Scientist: An arginine just short of the chain's end stands out at this site on the target, the Insertion element IS150 protein InsJ-like helix-turn-helix domain-containing protein from Paenibacillus.

The target sequence is: MTRFSTNEKIQAVMRYKKGSDSLKTIAKSIGVHHSVFSNWISQYEHHGEEAFKKGYTSYPAQIKLDVLNYMNEFGTSARETAAIFNIASHSTILSWQRSLELHGIDALRP

The starting minibinder, of 69 residues, is: SRAEEIEEMVQEFEQMYRVAYIELRKANRALRHHGHHGSAEIRAERAILRAKLRPIQKIIFALWELQEQ

The two are predicted to dock like this:
């Protein structure tokens, strides 16, 4: 359940990628918190338009943190970690890691 | 109010987690990337950071549960 369609999210991300507007400016203009918009950018960079399709699996924050903590504790690569946790793409894990680093744990909530 | 106090605590612990996570990734990269056996200081810092993340996460999740009540 989202307030924004797939196309709306893609258009906002494309606007950012063109470089004419800052992340915070775009987020404010479309009415989202900048951490939510930053997550959309990260999702698009790692998964493309597929990240916003209906049926895309959204993990609870606890699961995302368990995955990231496992990776730090055992030194596994994102690819190894994705295989261990049966996550379809290692880029999903990389997007969680970036979101956490940029915006904190709240950015991992669905 | 109580709701504001809980949110302030959430923000404090989330910031603590974020900082510790970033520093842990830096320490892991330093031990791997530079090729020397790593200093005792870096390994000690890594151990402290690894030990902090799980308790802070538990606190944050408990605070989130309080916000939902």
């Amino acid at each position: 359940m989202t307030r924004f369609s797939t196309n709306e999210k893609i258009q906002a991300v494309m606007r950012y990628k063109k470089g004419s507007d800052s992340l915070k400016t775009i987020a404010k203009s479309i009415g989202v918190h900048h951490s939510v918009f930053s997550n959309w950018i990260s999702q698009y960079e790692h998964h493309g338009e597929e990240a916003f399709k209906k049926g895309y699996t959204s993990y609870p924050a606890q699961i995302k943190l368990d995955v990231l903590n496992y990776m730090n504790e055992f030194g596994t690569s994102a690819r190894e970690t994705a295989a261990i946790f049966n996550i379809a793409s290692h880029s999903t894990i990389l997007s969680w890691q970036r979101s956490l680093e940029l915006h904190g744990i709240d950015a991992l909530r669905p | 109010s109580r709701a504001e106090e809980i949110e302030e605590m959430v923000q404090e612990f989330e910031q603590m987690y974020r900082v510790a996570y970033i520093e842990l990734r830096k320490a892991n990269r330093a031990l791997r990337h530079h090729g020397h056996h790593g200093s005792a200081e870096i390994r000690a810092e890594r151990a402290i950071l690894r030990a902090k993340l799980r308790p802070i996460q538990k606190i944050i999740f408990a605070l989130w549960e309080l916000q939902e009540q």

Colleague: Every structure and every effect on binding here comes from computation, with no measurement behind it. Each step makes substitutions in the parent, the best binder so far, and is compared with it.

Scientist: What does N28I do, in the binder's first helix?

Colleague: It is predicted to be helpful, and becomes the parent. Asn28 only grazes the target's Asn72, whereas isoleucine rests against it, probably because its branched side chain fills the space better. The binder's Arg25 also gains a hydrogen bond to Asn72, though Tyr17 loses one to the target's Asn69.

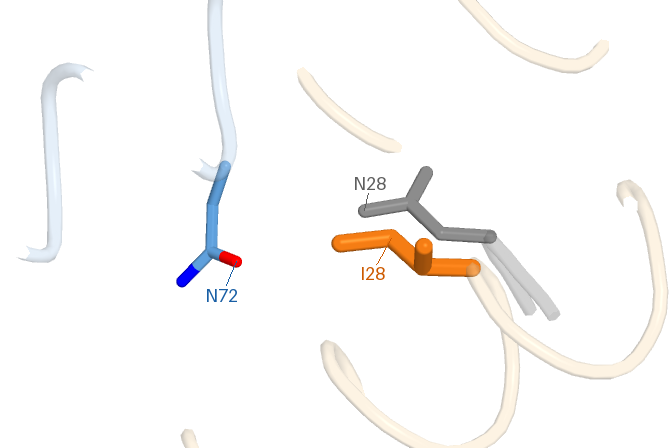
N28I beside target Asn72, with the old side chain gray, the new one orange and target residues blue. Here and below, any dashes link polar atoms that lie close in one sampled model; the text follows the consensus of the predictions, so the two can differ.

Scientist: And R18H+R25L+I28L, along the same helix?

Colleague: The prediction is harmful, so the parent stays. His18 still touches the target's Gly104 but lacks arginine's hydrogen bond to the Glu101 backbone. Leu25 trades hydrogen bonds and a salt bridge for simple packing against target Glu101, and Leu28 loses steady contact. Any of these could contribute.

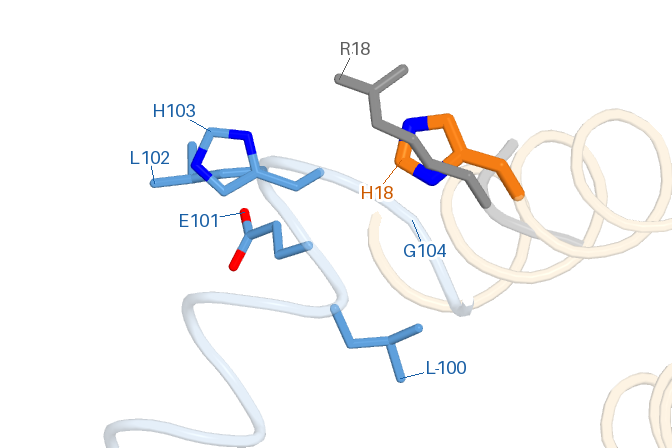
R18H with target residues Leu100 through Gly104.

Scientist: What about F61H, in the second helix?

Colleague: It is predicted to be very harmful, leaving no reliable model of the complex. Phe61 lies against the target's Ala61, Gln62 and Leu65. A smaller, polar ring probably suits that largely nonpolar surface poorly.

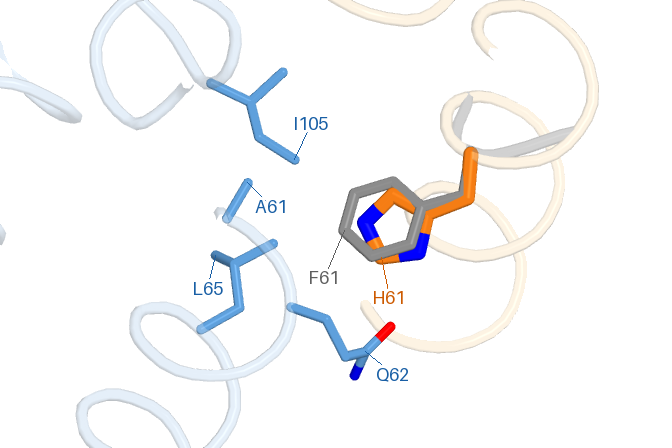
F61H laid onto the earlier design's pose, with target Ala61, Gln62, Leu65 and Ile105.

Scientist: How does L24Y+Q67E fare, with a change in each helix?

Colleague: This pair comes out as harmful in the prediction. Tyr24 meets the target's Asn72 as leucine does, and Glu67 forms a salt bridge with target Arg109 where glutamine has no steady partner. The binder's Tyr21 loses its packing against target Gln97, but the contacts don't clearly explain the decline.

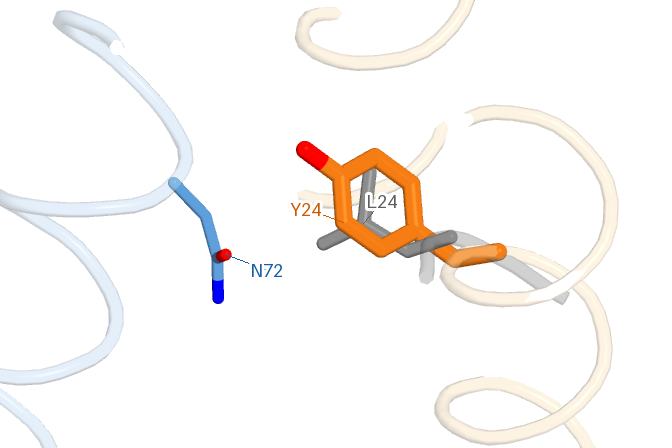
L24Y next to target Asn72.

Scientist: What happens with E14A+E41R?

Colleague: A harmful effect is predicted. Ala14 removes a negative charge near the target's Asp106, but also gives up most of glutamate's contact with Ile105. Binder position 41 has no steady contact with either side chain, and the two effects can't be separated.

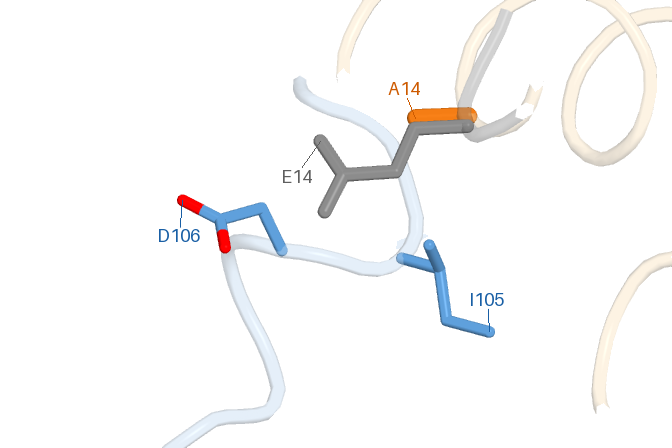
E14A near target Ile105 and Asp106.

Scientist: Where does R32Y+Q57N lead?

Colleague: It is predicted to be severely harmful, and the binder can't be placed with confidence. In the parent, Arg32 just brushes the target's Gly75, while Gln57 lies against target Leu65 and hydrogen-bonds to Asn69. The shorter asparagine may fall short, though the tyrosine could matter too.

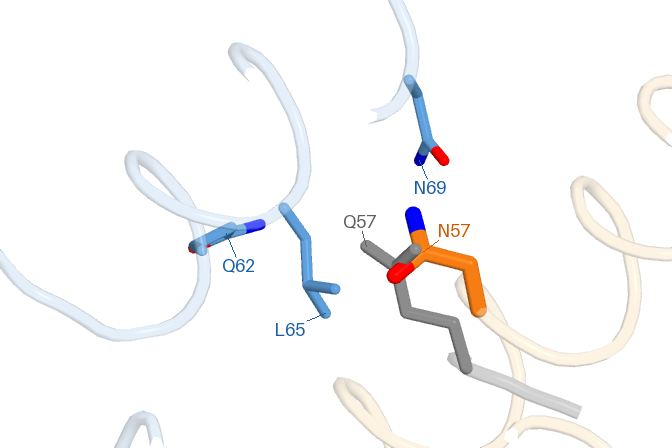
Q57N with target Gln62, Leu65 and Asn69.

Scientist: And W64D, toward the end of the second helix?

Colleague: The predicted effect is very harmful, with no dependable binding geometry. Trp64 spreads across the target's Ala61, Ile105, Asp106 and Arg109. Aspartate removes that broad ring and puts a negative charge by Asp106, both plausible costs.

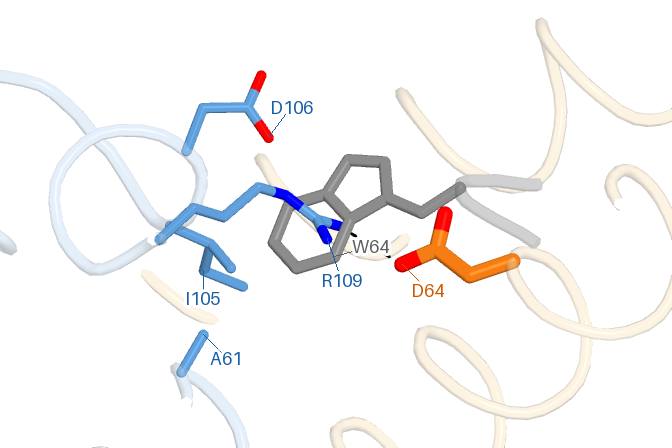
W64D among target Ala61, Ile105, Asp106 and Arg109.

Scientist: What is the verdict on Y21F+R50N+Q57H?

Colleague: Strongly harmful, by the prediction, and the docking is uncertain. The parent's Tyr21 rests on the target's Gln97, Leu100 and Glu101, its Arg50 pairs with target Glu73, and its Gln57 bonds to target Asn69. A hydroxyl, a positive charge and a flexible amide go together, so none can be singled out.

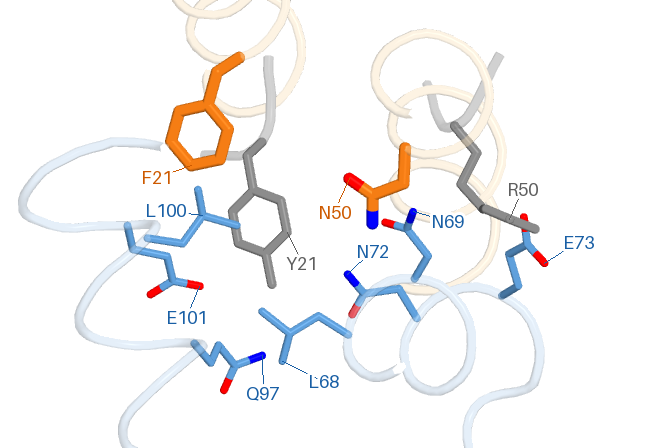
Y21F and R50N with target Leu68, Asn69, Asn72, Glu73, Gln97, Leu100 and Glu101.

Scientist: What does E14A+L24Y+R25L give, all in the first helix?

Colleague: This combination is predicted to be helpful and is carried forward. Tyr24 keeps the contact with the target's Asn72 and now hydrogen-bonds to Glu73. Leu25 leans on target Glu101 in place of arginine's polar links, and Ala14 removes the like charge near target Asp106. Elsewhere, the binder's Gln11 bonds to Asp106 and its Arg32 to the Asn72 backbone, although its Glu7 now sits near Asp106. Each substitution also appears in an earlier losing set, so their value seems to depend on their company.

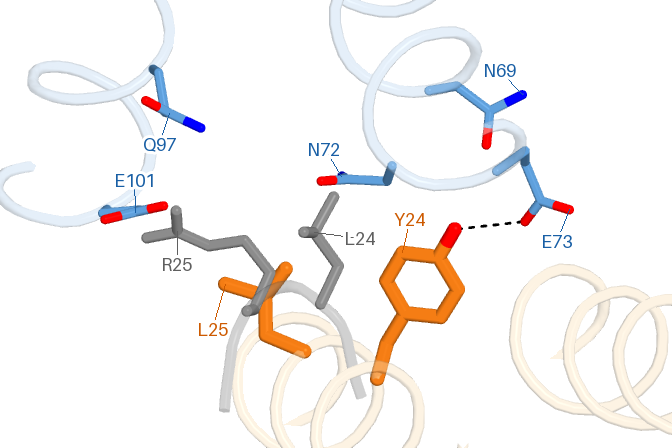
R25L and L24Y with target Asn69, Asn72, Glu73, Gln97 and Glu101.

Scientist: What follows from Q11F+R18L+I60A?

Colleague: These are predicted to be very harmful together, and no credible complex emerges. Phenylalanine and leucine can't make the side-chain hydrogen bonds that Gln11 offers the target's Asp106 and Arg18 offers the backbone of Glu101 and Leu102. Alanine also shortens Ile60, which covers target Ile105. The cost can't be apportioned.

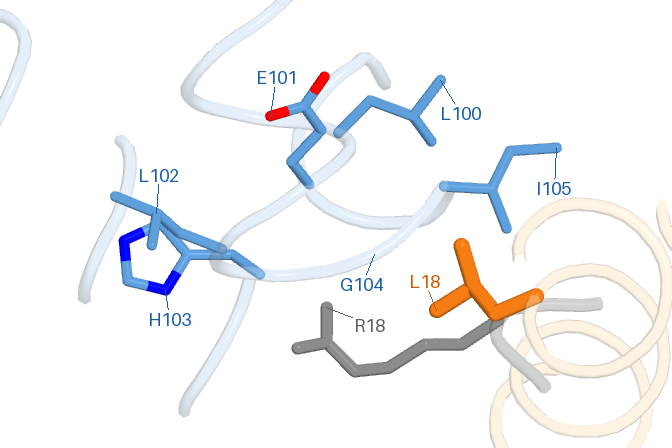
R18L laid onto the earlier design's pose, with target residues Leu100 through Ile105.

Scientist: And Y17M+R32Q+W64E?

Colleague: The prediction is again very harmful, with the binder's placement unresolved. The parent's Tyr17 covers the target's Leu100 and Ile105, and its Arg32 bonds to the Asn72 backbone. Trp64 now adds hydrogen bonds with target Asp106 and Arg109 to its packing. Replacing it with an acid echoes W64D, though the other substitutions may contribute.

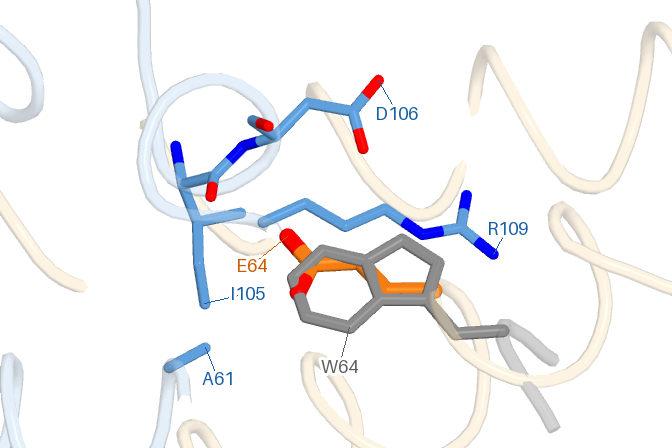
W64E laid onto the earlier design's pose, with target Ala61, Ile105, Asp106 and Arg109.

Scientist: Does E68D, at the binder's tail, make a difference?

Colleague: It is predicted to be harmless, with no real gain, so the parent keeps glutamate. Both acids form a salt bridge with the target's Arg109, suggesting that this pairing tolerates a shorter reach.

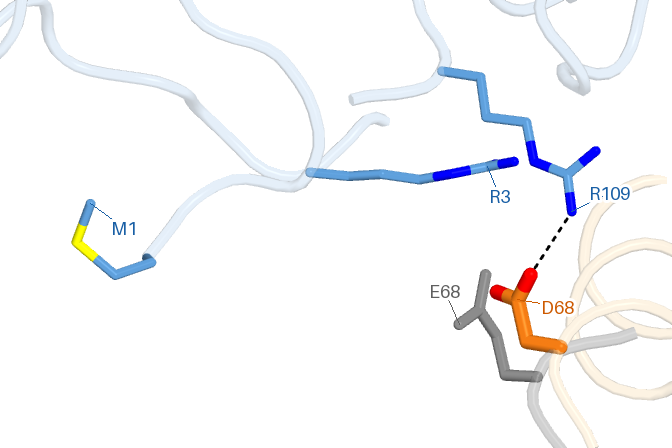
E68D with target Met1, Arg3 and Arg109.

Scientist: How about R18N+R46K?

Colleague: The pair is predicted to be helpful and gives a new parent. Arg18 bonds to the target's backbone at Glu101 and Leu102, whereas the compact Asn18 nestles against Gly104 and bonds to the Ile105 backbone. Binder position 46 only skims target Glu73 either way. Asparagine's fit is the likelier cause, though it isn't isolated.

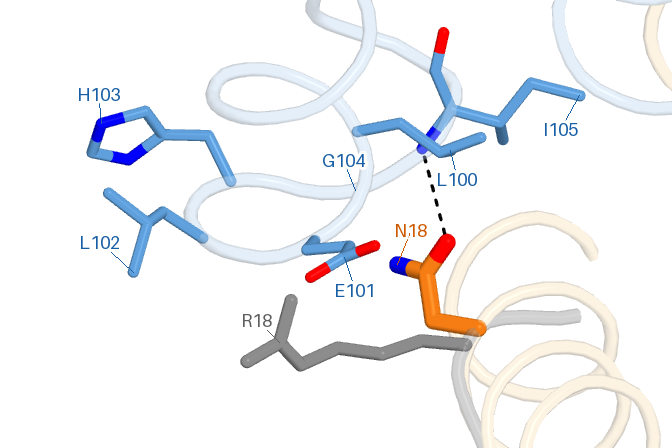
R18N beside target residues Leu100 through Ile105.

Scientist: What does Y17L+W64D do to this parent?

Colleague: It is predicted to be highly harmful, with no trustworthy arrangement of the two chains. Both replaced rings lie against the target's Ile105, and Trp64 also engages Ala61, Asp106 and Arg109. W64D alone has a similarly large effect on an earlier parent, so this says little about Leu17.

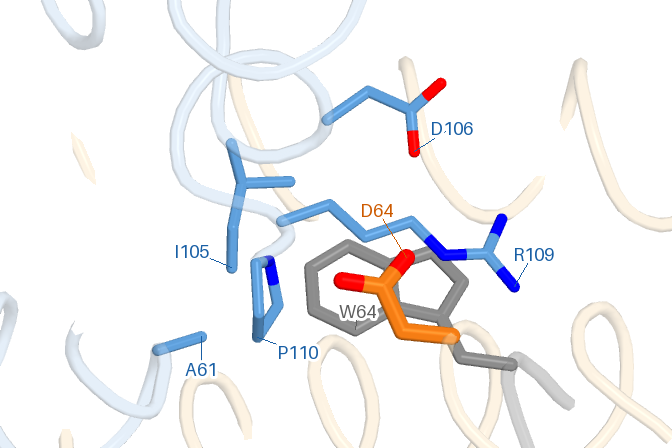
W64D laid onto the earlier design's pose, with target Ala61, Ile105, Asp106, Arg109 and Pro110.

Scientist: And M9Q, early in the first helix?

Colleague: The prediction is essentially neutral, and the parent is retained. Neither methionine nor glutamine makes steady contact with the target, which fits the lack of change.

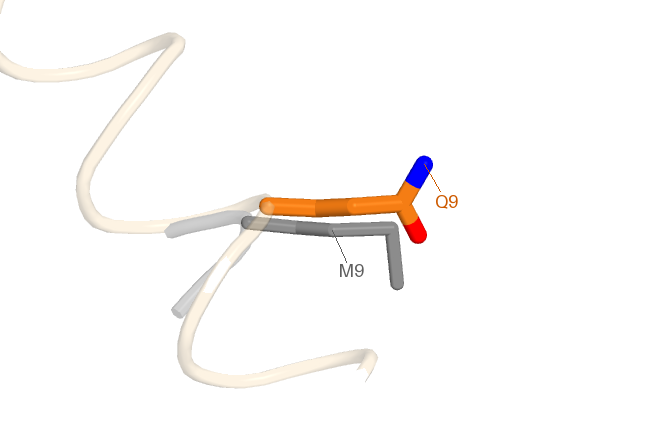
M9Q, with no target residue close enough to be drawn.

Scientist: What comes of R50W, in the second helix?

Colleague: That substitution is predicted to be harmful. Tryptophan settles against the target's Asn69 but gives up arginine's packing and salt bridge with Glu73. The binder's Trp64 also loses its hydrogen bond to target Asp106. Bulk appears to be a poor exchange for charge pairing here.

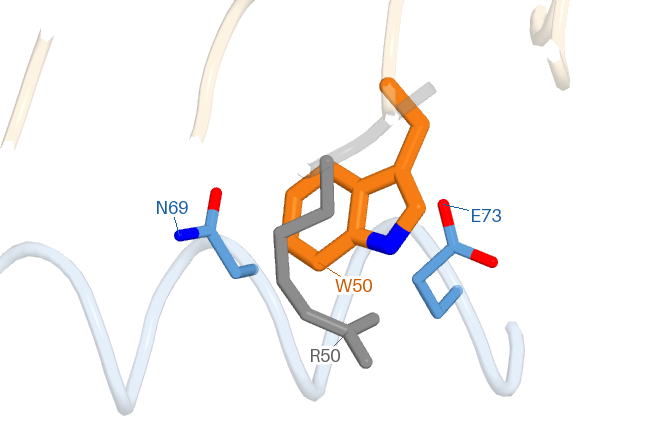
R50W near target Asn69 and Glu73.

Scientist: What about E41R+R50K+Q67E?

Colleague: The set is predicted to be very harmful. Lys50 keeps the salt bridge with the target's Glu73 but not arginine's packing. Glu67 turns a hydrogen bond with target Arg109 into a salt bridge, and Arg41 has no steady partner. Meanwhile, the binder's Tyr24 loses its bond to Glu73, Ile28 its contact with target Asn72, and Trp64 its backbone bond to Arg109. The charge pairs apparently don't compensate.

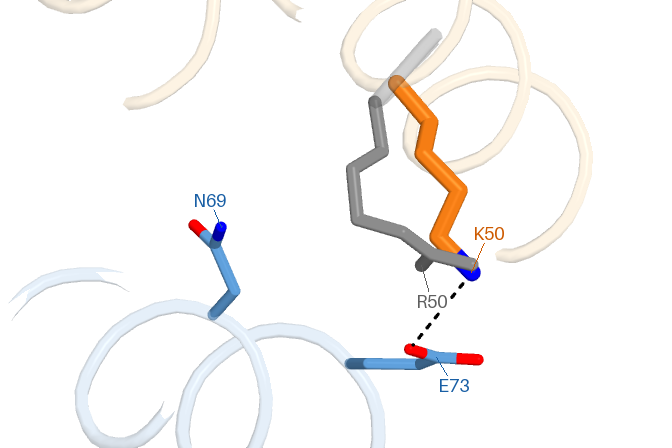
R50K near target Asn69 and Glu73.

Scientist: And H34A+E41R+Q67E?

Colleague: Harmful is the prediction here. Binder positions 34 and 41 have no steady target contact before or after. Glu67 again pairs with the target's Arg109, but the binder's Glu68 loses its own salt bridge there, perhaps through competition. Ile28's contact with target Asn72 and Trp64's backbone bond also go. The milder decline hints that Lys50 adds to the cost in the previous step, though H34A clouds the comparison.

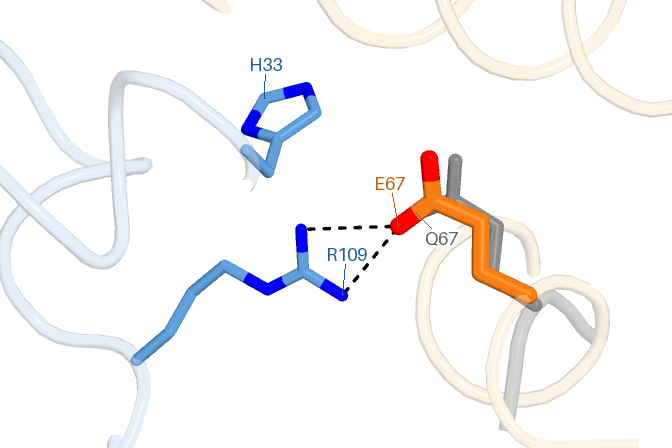
Q67E, with the old binder laid onto the new pose, and target His33 and Arg109.

Scientist: How does Y21Q do, in the first helix?

Colleague: It is predicted to be harmful. Gln21 still touches the target's Leu100 but lacks tyrosine's hydrogen bond to Asn72, and the binder's Tyr24 slips off Asn72 as well. Tyrosine's rigid ring and hydroxyl probably serve both target residues at once.

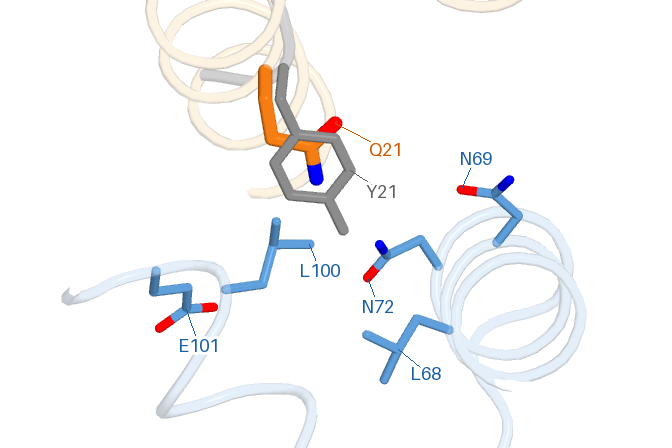
Y21Q with target Leu68, Asn69, Asn72, Leu100 and Glu101.

Scientist: Which design is best overall?

Colleague: The one carrying E14A+R18N+L24Y+R25L+N28I+R46K. It is predicted to bind far better than the start, with a confidently modelled interface.

Its sequence is: SRAEEIEEMVQEFAQMYNVAYIEYLKAIRALRHHGHHGSAEIRAEKAILRAKLRPIQKIIFALWELQEQ

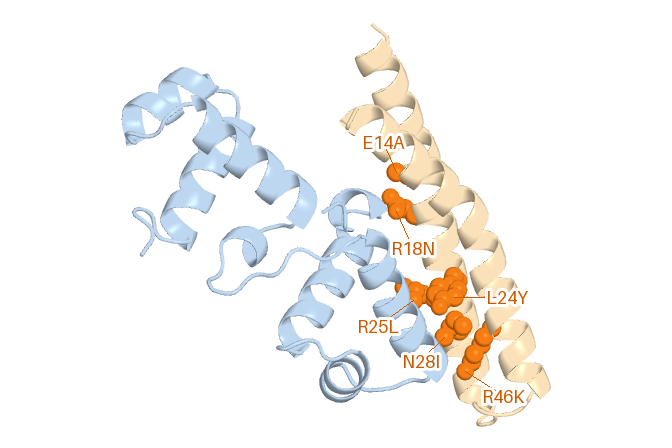
The whole final complex, with the target pale blue, the binder pale orange and side chains that differ from the start as orange spheres.

Scientist: So what does this target want from a binder?

Colleague: The predictions favor large aromatic side chains over the target's Ala61, Leu65 and Ile105. The binder's Phe61 and Trp64 have the clearest support, with Tyr17 and Ile60 also covering Ile105 and Gln57 lying against Leu65.

Around the target's Asn72 and Glu73, they favor packing combined with hydrogen bonding or charge: binder Tyr21, which also reaches target Leu100, along with Ile28 and Arg50. Tyr24 fits here too, as does Leu25 against target Glu101, but both are supported only together with Ala14. The target's loop at Gly104 seems to suit a short amide at binder position 18, and its Arg109 accepts either acid at position 68.

The predictions argue against histidine at binder position 61, an acid at 64, tryptophan at 50 and glutamine at 21. Every set containing Q67E also fares worse despite its new salt bridge, so an added charge pair is best judged by what happens to the contacts around it.